# Antibody Fv variants against the Pseudomonas TrfB domain protein

The target is a TrfB transcriptional repressor protein domain-containing protein from Pseudomonas: MTTLQIMSALEFDEQKHKLRTLSAQTNQLARLVLVDGLNNTKAAEIVGMSRQNVNGAMNRVKALLADMPADYVYVKEWMPAKMATEVRAKLKAQKVKNVSGENKSNICK

The starting antibody Fv is: VH: EVTLKESGPALVKPTQTLTLTCTFSGFSMSGRFMGAGWIRQPPGKALEWLANIFSTDVKLYNPSLKNRLTISKDTSKNQVVLTMTNMDPVDTATYYCARIYSGVFDVWGQGTMVTVSS VL: DIQMTQSPSSLSASVGDRVTITCLASEDIDNYLAWYQQKPGKAPKLLIYAADNLQSGVPSRFSGSGSGTDYTLTISSLQPEDFATYYCQQYLSSTDTFGGGTKVEIK

Folding the sequences together gives this model.
Amino acid sequence: MTTLQIMSALEFDEQKHKLRTLSAQTNQLARLVLVDGLNNTKAAEIVGMSRQNVNGAMNRVKALLADMPADYVYVKEWMPAKMATEVRAKLKAQKVKNVSGENKSNICK
Amino acid sequence: EVTLKESGPALVKPTQTLTLTCTFSGFSMSGRFMGAGWIRQPPGKALEWLANIFSTDVKLYNPSLKNRLTISKDTSKNQVVLTMTNMDPVDTATYYCARIYSGVFDVWGQGTMVTVSS
Amino acid sequence: DIQMTQSPSSLSASVGDRVTITCLASEDIDNYLAWYQQKPGKAPKLLIYAADNLQSGVPSRFSGSGSGTDYTLTISSLQPEDFATYYCQQYLSSTDTFGGGTKVEIK
């Protein structure tokens, strides 16, 4: 899904609450990338962020906009099919752990 | 259809300030991934980037010219304005405005020739 | 600033020829490279963005390739309307930089 890569200024402002834990610098970076369509390097130069830090900052932004923990990253890579199966299994197991930790009540489904 | 049109004086005297207006249609500066920029080309020479402005009102300037350039926009009028101070005969060029979409100049105006001479 | 060096500065070719134009960046520009075509007396026209993506409405005989610092525009079979000057441009950094241009002339 590419909706997190393209936003109007209004759409960004509607989602901005999800970024409330991030610095003003990182919020401005996110706006330059997601609203203005700037690449990470150009946006980092504008806000005074190092090239080494910008990818991590944008990964945190994308995770929070996708309602994920800030230490999550989205990965889109070619790999051997066997490796992909193993990765998918690990991801499924991680999602179960995250839901269990967040859902502590004894509720019947 | 996206179009851009440059307007301003064809002749400017040395030391004067040049003001160029880009009037566009078919898109809004409030749109996604939108911006506008100015590029010039002296007769028979290469393209030279001058300035960009984006929907968020972020402005970028050619560092060799930054003390002479000001870019602004009026989104309600569909205009972007470039001001260049202290004009010199070496600034004689065709001046283009262009739409920026996702960081690239995807649609250009026809250009306007500006001659700087006594 | 990132300097862009285009080569050759000019070339002569015949209709039907395969034409290759090279652009070298002074540092890695991570495929943030565009190619433009400019005919005499006309504004430039975007051909290729992101190094290898063909702009809508541009004929498929145009292609871009390369990575890092080395980029190439190829015209697979030169047509009469392709005689023009071609510019590369990096848009990675906060300073946009054009190459010096390559003039493609009729042999």
């Amino acid at each position: 899904m590419t909706t997190l890569q393209i936003m109007s200024a209004l759409e960004f402002d509607e989602q901005k609450h999800k970024l409330r834990t991030l610095s003003a610098q990182t919020n401005q970076l996110a706006r330059l990338v997601l609203v203005d369509g700037l690449n990470n390097t150009k946006a980092a130069e504008i806000v005074g962020m190092s090239r080494q830090n910008v990818n991590g900052a944008m990964n945190r932004v994308k995770a929070l906009l996708a309602d994920m923990p800030a230490d999550y990253v989205y990965v889109k890579e070619w790999m051997p099919a066997k490796m992909a199966t193993e990765v998918r299994a690990k991801l499924k197991a991680q999602k179960v752990k995250n839901v269990s930790g967040e859902n502590k009540s004894n509720i019947c489904k | 259809e996206v179009t851009l049109k440059e307007s301003g004086p064809a002749l400017v005297k040395p030391t004067q300030t040049l003001t160029l207006t880009c009037t566009f249609s078919g898109f809004s500066m409030s749109g996604r991934f939108m911006g506008a920029g100015w590029i010039r080309q002296p007769p028979g020479k290469a393209l030279e980037w001058l300035a960009n402005i984006f929907s968020t009102d972020v402005k970028l300037y050619n560092p060799s010219l930054k003390n002479r350039l000001t870019i602004s926009k009026d989104t309600s009028k569909n205009q972007v304005v470039l001001t260049m101070t202290n004009m010199d005969p070496v600034d004689t060029a065709t001046y283009y405005c262009a739409r920026i979409y996702s960081g690239v100049f995807d649609v250009w105006g026809q250009g306007t020739m500006v001659t700087v001479s006594s | 600033d990132i300097q862009m060096t285009q080569s050759p500065s000019s070339l002569s070719a015949s209709v039907g020829d395969r034409v290759t134009i090279t652009c070298l960046a002074s540092e890695d520009i991570d495929n943030y490279l565009a190619w433009y075509q400019q005919k005499p007396g006309k504004a430039p026209k975007l051909l290729i963005y992101a190094a290898d993506n063909l702009q809508s409405g541009v004929p498929s005989r145009f292609s871009g390739s390369g990575s890092g610092t080395d980029y190439t525009l190829t015209i697979s079979s030169l047509q009469p309307e392709d005689f023009a000057t071609y510019y590369c441009q990096q848009y990675l950094s906060s300073t946009d930089t054009f190459g010096g241009g390559t003039k493609v002339e009729i042999k």

The site centres on target residues 31 to 46, two helical stretches and the loop between them. The heavy chain gathers around target Val35 and Asp36 and reaches Ile6 and Glu11 near the target's N-terminus. The light chain meets target Asn39, Lys42, Glu45 and Arg51.

All structures and outcomes here are computational predictions, untested by experiment. Binder residues are marked heavy or light and numbered sequentially along each chain. Each variant is built on the reference, the best design so far.

1. Does changing heavy Val58 to Ile and light Ser93 to Pro hurt binding? Yes, predicted binding is far worse. In the reference, heavy Val58 rests against target Leu32 and Ile46, and the backbone of light Ser93 hydrogen-bonds to target Lys42. The variant cannot be placed reliably on the target, so its contacts are unknown. Proline may distort the light-chain loop, or isoleucine may crowd its neighbours.

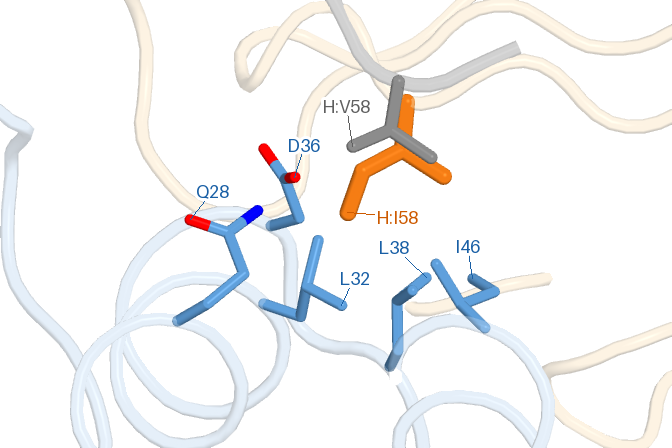
Heavy Val58 (gray) to Ile (orange) is overlaid on the reference pose, with target residues including Leu32 and Ile46 in blue. In every panel, a dashed line is a polar contact in that particular model; the text goes by what most predictions agree on, which may be fewer bonds.

2. Is the variant with heavy Phe54 to Val, heavy Val58 to Ala and light Ser94 to Asp an improvement or a regression? A large regression in modelled binding, with no dependable pose. Both heavy substitutions shrink side chains that lie against the target, one at Asp36 and Leu38, the other at Leu32 and Ile46. Light Ser94 hydrogen-bonds to target Glu45, which an aspartate would probably repel. Any of the three could contribute.

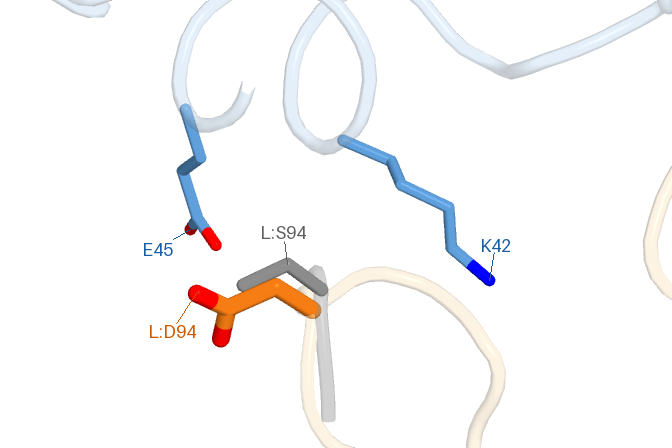
Light Ser94 to Asp is overlaid on the reference pose beside target Lys42 and Glu45.

3. Is the effect of heavy Phe54 to Asn with light Tyr91 to Asp positive, negative or null? Negative for predicted affinity. The variant gives up the ring covering target Asp36 and Leu38, and alters a residue whose backbone bonds to target Asn39 and Lys42. Its placement is uncertain, so lost packing and a less well supported light-chain loop are only possible explanations.

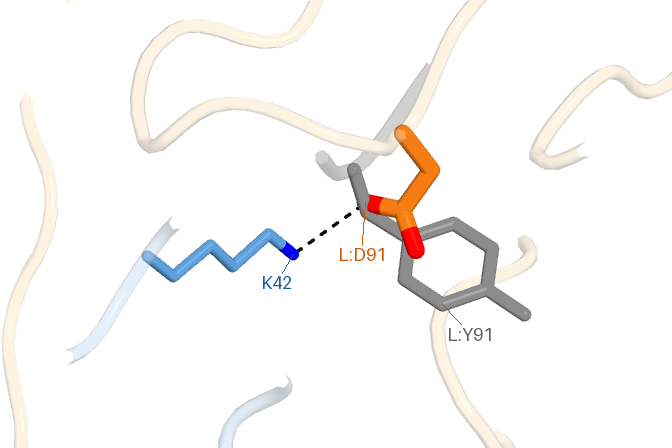
Light Tyr91 to Asp is shown with target Lys42.

4. Do heavy Phe54 to Tyr and heavy Ser102 to Arg hurt binding? No, they are predicted to help. Tyrosine keeps the ring against target Asp36 and Leu38 and adds a hydroxyl, which may suit this partly polar patch. Heavy Ser102 only grazes target Gly37, while the longer arginine also brushes target Met1 and Ile6. Neither substitution can be credited alone, and both enter the new reference.

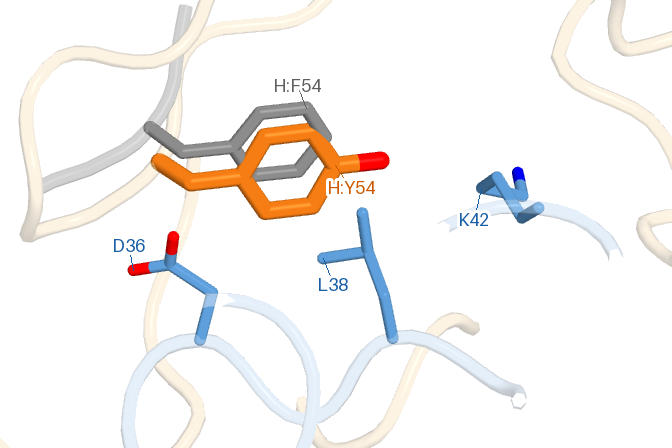
Heavy Phe54 to Tyr is shown with target Asp36, Leu38 and Lys42.

5. Does pairing heavy Phe33 to Ser with heavy Met34 to Ile bring an improvement or a regression? An improvement in computed binding. Serine gives up the phenylalanine's packing against target Ile6 and Leu34 through Gly37, but keeps the main-chain hydrogen bond with target Val35. Heavy residue 34 stays at the fringe, now skimming target Val35 as well as Asp36. The contacts do not explain the gain, though they suggest the ring is dispensable. This variant becomes the reference.

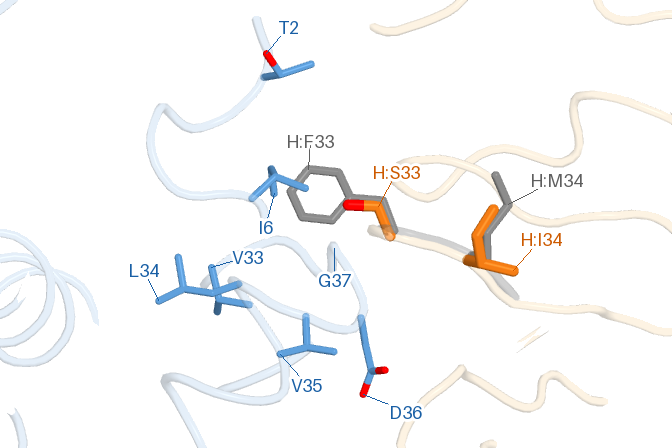
Heavy Phe33 to Ser and Met34 to Ile appear with target residues including Ile6, Val35 and Asp36.

6. What is the effect on affinity of heavy Ser33 to Trp with light Tyr32 to Phe? The predicted effect is negative. Tryptophan keeps the bond to target Val35, restores packing around target Ile6 and Gly37, and adds a hydrogen bond to the backbone of target Leu34. Light Phe32 still lies against target Asn39. Extra contacts therefore need not make a better design: bulk may strain the heavy-chain loop, or the light chain may miss its hydroxyl.

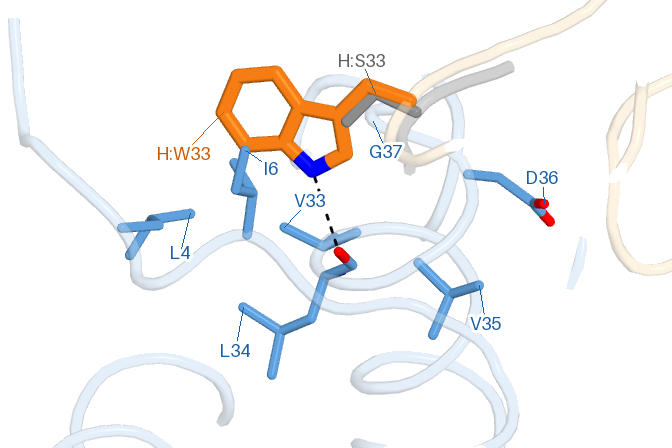
Heavy Ser33 to Trp appears with target residues including Ile6, Leu34 and Val35.

7. Is binding hurt by heavy Thr56 to Asp and light Asp96 to Lys? Yes, modelled binding suffers severely, and no reliable pose emerges. Heavy Thr56 nestles against target Arg31, Val35 and Asp36 and hydrogen-bonds to that aspartate, while light Asp96 forms a salt bridge with target Lys42. The substitutions would set acid beside acid and lysine beside lysine, so repulsion at either site is a plausible cause.

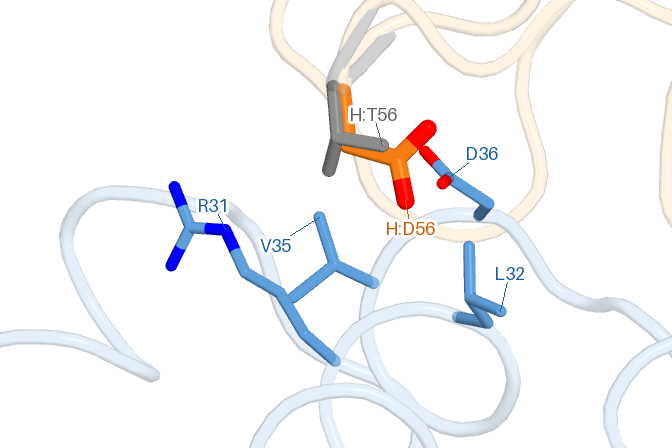
Heavy Thr56 to Asp is overlaid on the reference pose near target Arg31, Leu32, Val35 and Asp36.

8. Is heavy Leu60 to Met with heavy Arg102 to Leu an improvement or a regression? A regression in predicted binding. Methionine meets target Lys42 and Ile46 just as leucine does. Heavy Leu102 keeps faint contact with target Ile6 and Gly37 but no longer reaches target Thr3. These small differences leave the cause open, with methionine's flexibility and the lost positive charge both candidates.

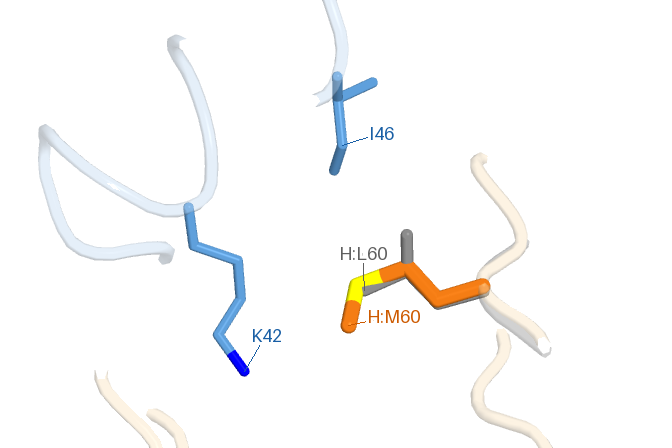
Heavy Leu60 to Met is shown with target Lys42 and Ile46.

9. Do heavy Ile34 to Lys and heavy Arg102 to Met have a positive, negative or null effect? A negative one on computed affinity. Heavy Lys34 grazes target Asp36 without forming a salt bridge and loses the light touch on target Val35. Heavy Met102 sits more firmly against target Ile6 than arginine does. The lysine's charge may be poorly accommodated, or removing the arginine may carry a cost, as it might in the previous variant.

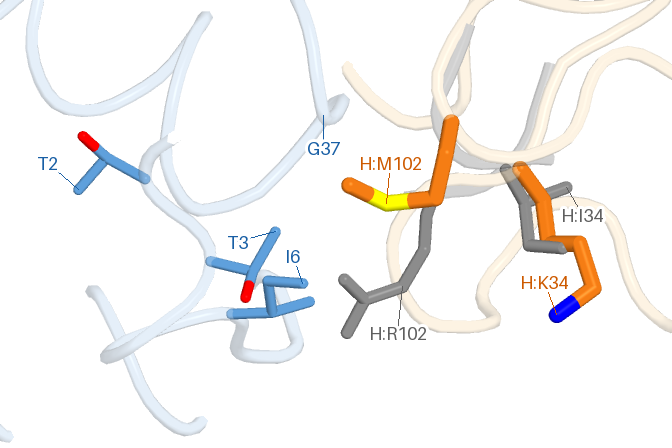
Heavy Arg102 to Met and Ile34 to Lys appear with target Thr2, Thr3, Ile6 and Gly37.

10. Does changing heavy Ser55 to Gln and light Tyr32 to Glu hurt binding? Yes, binding is expected to weaken. Glutamine retains the backbone hydrogen bond to target Asp36 and adds a bond to the main chain of target Ala9. Light Glu32 still contacts target Asn39. No lost contact accounts for the decline, but trading an aromatic ring for a flexible acid may outweigh the added bond.

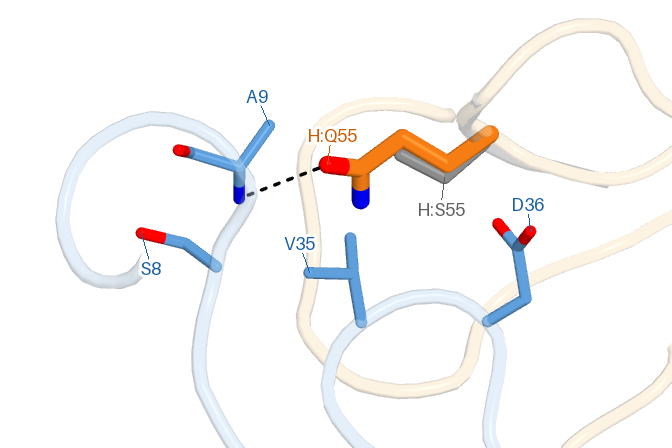
Heavy Ser55 to Gln is shown with target Ser8, Ala9, Val35 and Asp36.

11. Is the variant with heavy Ile34 to Ala and light Tyr32 to Gly an improvement or a regression? A steep regression in predicted binding. Heavy Ala34 skims target Val35 and Asp36 much as isoleucine does, but light Gly32 loses target Asn39 and has no consistent partner. New packing of heavy Ser33 on target Ile6 and heavy Val58 on target Ile46 does not compensate. The missing ring is a likely contributor, although alanine could also loosen the heavy-chain loop.

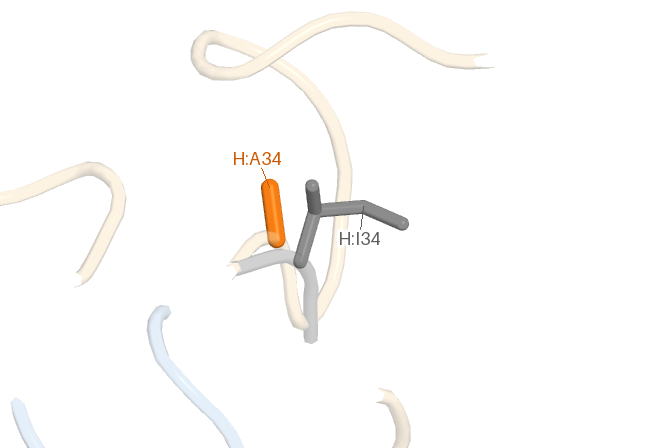
Heavy Ile34 to Ala is shown with no target residue near enough to draw.

12. Is the combined effect of heavy Ser33 to Gly, Ile34 to Tyr and Val58 to Asn positive, negative or null? Positive for modelled affinity. Heavy Gly33 keeps the main-chain bond with target Val35, heavy Tyr34 remains peripheral, and heavy Asn58 touches target Ile46 as well as Leu32. New backbone-to-backbone hydrogen bonds join heavy Ser30 to target Ala9, and heavy Arg32 to target Met7 and Val35. Glycine's freedom may let the loop settle closer, though its role is not isolated. All three substitutions pass into the reference.

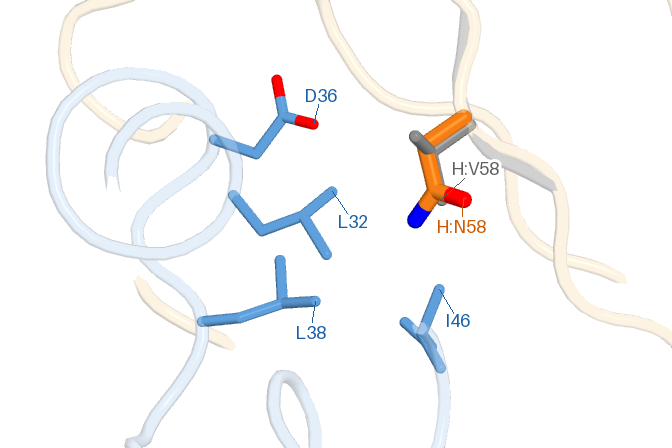
Heavy Val58 to Asn is shown with target Leu32, Asp36, Leu38 and Ile46.

13. Do heavy Ser55 to Tyr and light Tyr32 to Ala hurt binding? Yes, predicted binding falls sharply. Heavy residue 55 loses its backbone bond to target Asp36 and lies against target Ile46 instead, suggesting that the binder has shifted. Light Ala32 scarcely reaches target Asn39, where tyrosine makes solid contact. Both chains may thus lose part of their hold.

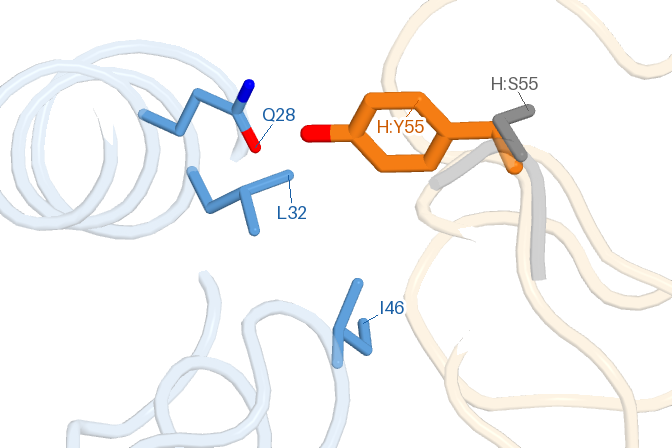
Heavy Ser55 to Tyr appears near target Gln28, Leu32 and Ile46, with the reference binder overlaid on the variant's pose.

14. Do heavy Asn58 to Val, light Ser93 to Gly and light Thr95 to Ser amount to an improvement or a regression? Neither; computed binding is about on par, and the reference stands. Valine meets target Leu32 and Ile46 as asparagine does. Light Gly93 preserves the backbone bond to target Lys42, which needs no binder side chain, and light residue 95 has no lasting target contact in either form. These positions appear to tolerate some exchanges among small residues.

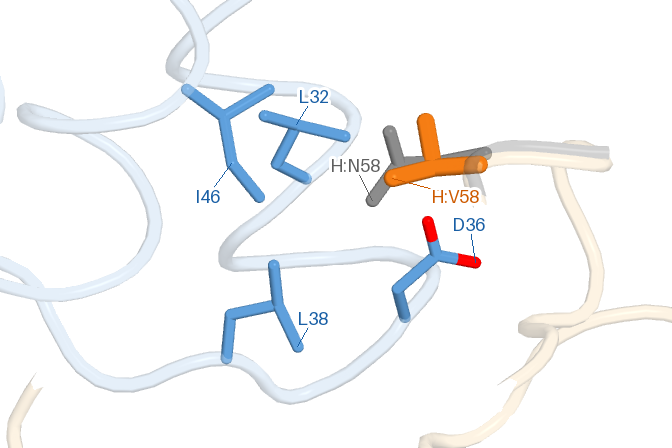
Heavy Asn58 to Val is shown with target Leu32, Asp36, Leu38 and Ile46.

15. What is the effect on affinity of heavy Asn58 to Trp, heavy Tyr101 to Ile and light Ser93 to Trp? The prediction is strongly negative, with no trustworthy placement on the target. Tryptophans replace compact residues beside target Leu32 and Ile46 and beside target Lys42, while the heavy Tyr101 ring that rests on target Ile6 disappears. Crowding and lost packing are both plausible but cannot be separated.

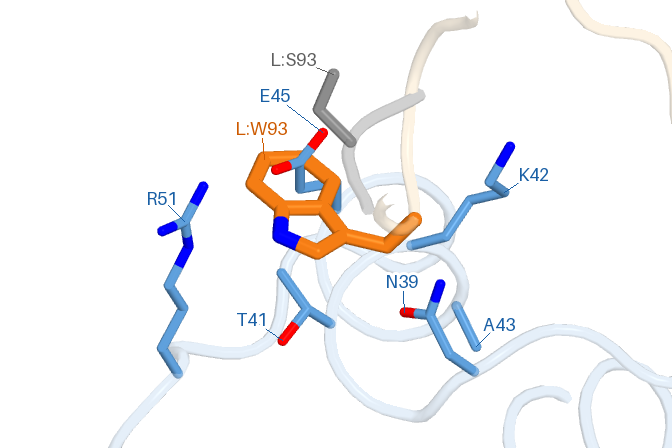
Light Ser93 to Trp is overlaid on the reference pose near target residues including Thr41, Lys42 and Glu45.

The best design overall is variant 12, with a confidently modelled interface and far better predicted binding than the start. It carries heavy Gly33, Tyr34, Tyr54, Asn58 and Arg102, with the light chain unchanged: VH: EVTLKESGPALVKPTQTLTLTCTFSGFSMSGRGYGAGWIRQPPGKALEWLANIYSTDNKLYNPSLKNRLTISKDTSKNQVVLTMTNMDPVDTATYYCARIYRGVFDVWGQGTMVTVSS VL: DIQMTQSPSSLSASVGDRVTITCLASEDIDNYLAWYQQKPGKAPKLLIYAADNLQSGVPSRFSGSGSGTDYTLTISSLQPEDFATYYCQQYLSSTDTFGGGTKVEIK

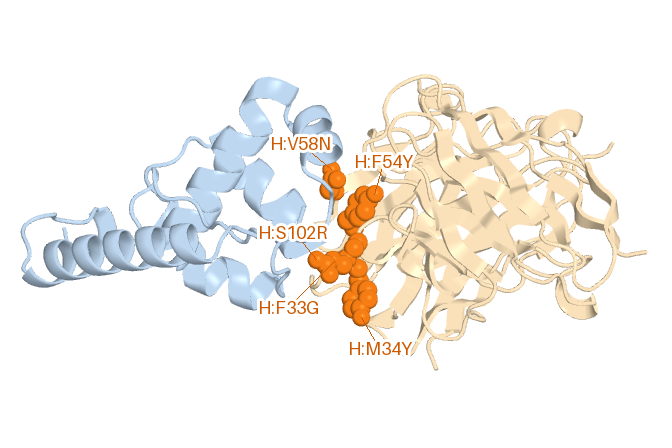
The final complex shows the target in pale blue and the binder in pale orange, with side chains that differ from the start as orange spheres.

What does this target want from a binder? The predictions favor a first heavy-chain loop that pairs its backbone with target Met7, Ala9 and Val35, with a small residue at heavy 33 and a salt bridge from heavy Arg32 to target Glu11. Around target Asp36 they favor an aromatic ring at heavy 54 and small hydroxyl-bearing residues at heavy 55 and 56. Asparagine or valine at heavy 58 and leucine at heavy 60 cover the patch around target Ile46, while heavy Tyr101 and Arg102 meet target Ile6.

On the light chain, the favored designs keep Tyr32 against target Asn39, the backbone bonds of light residues 91 to 94, light Ser94 beside target Glu45, and acids at light 27 and 96 facing target Arg51 and Lys42. Every variant combines substitutions, so rules for single positions remain inferences. With that caution, the predictions argue against replacing light Tyr32 or heavy Arg102, adding bulk at heavy 33, 55 or 58 or light 93, and placing like charges opposite target Asp36, Lys42 or Glu45.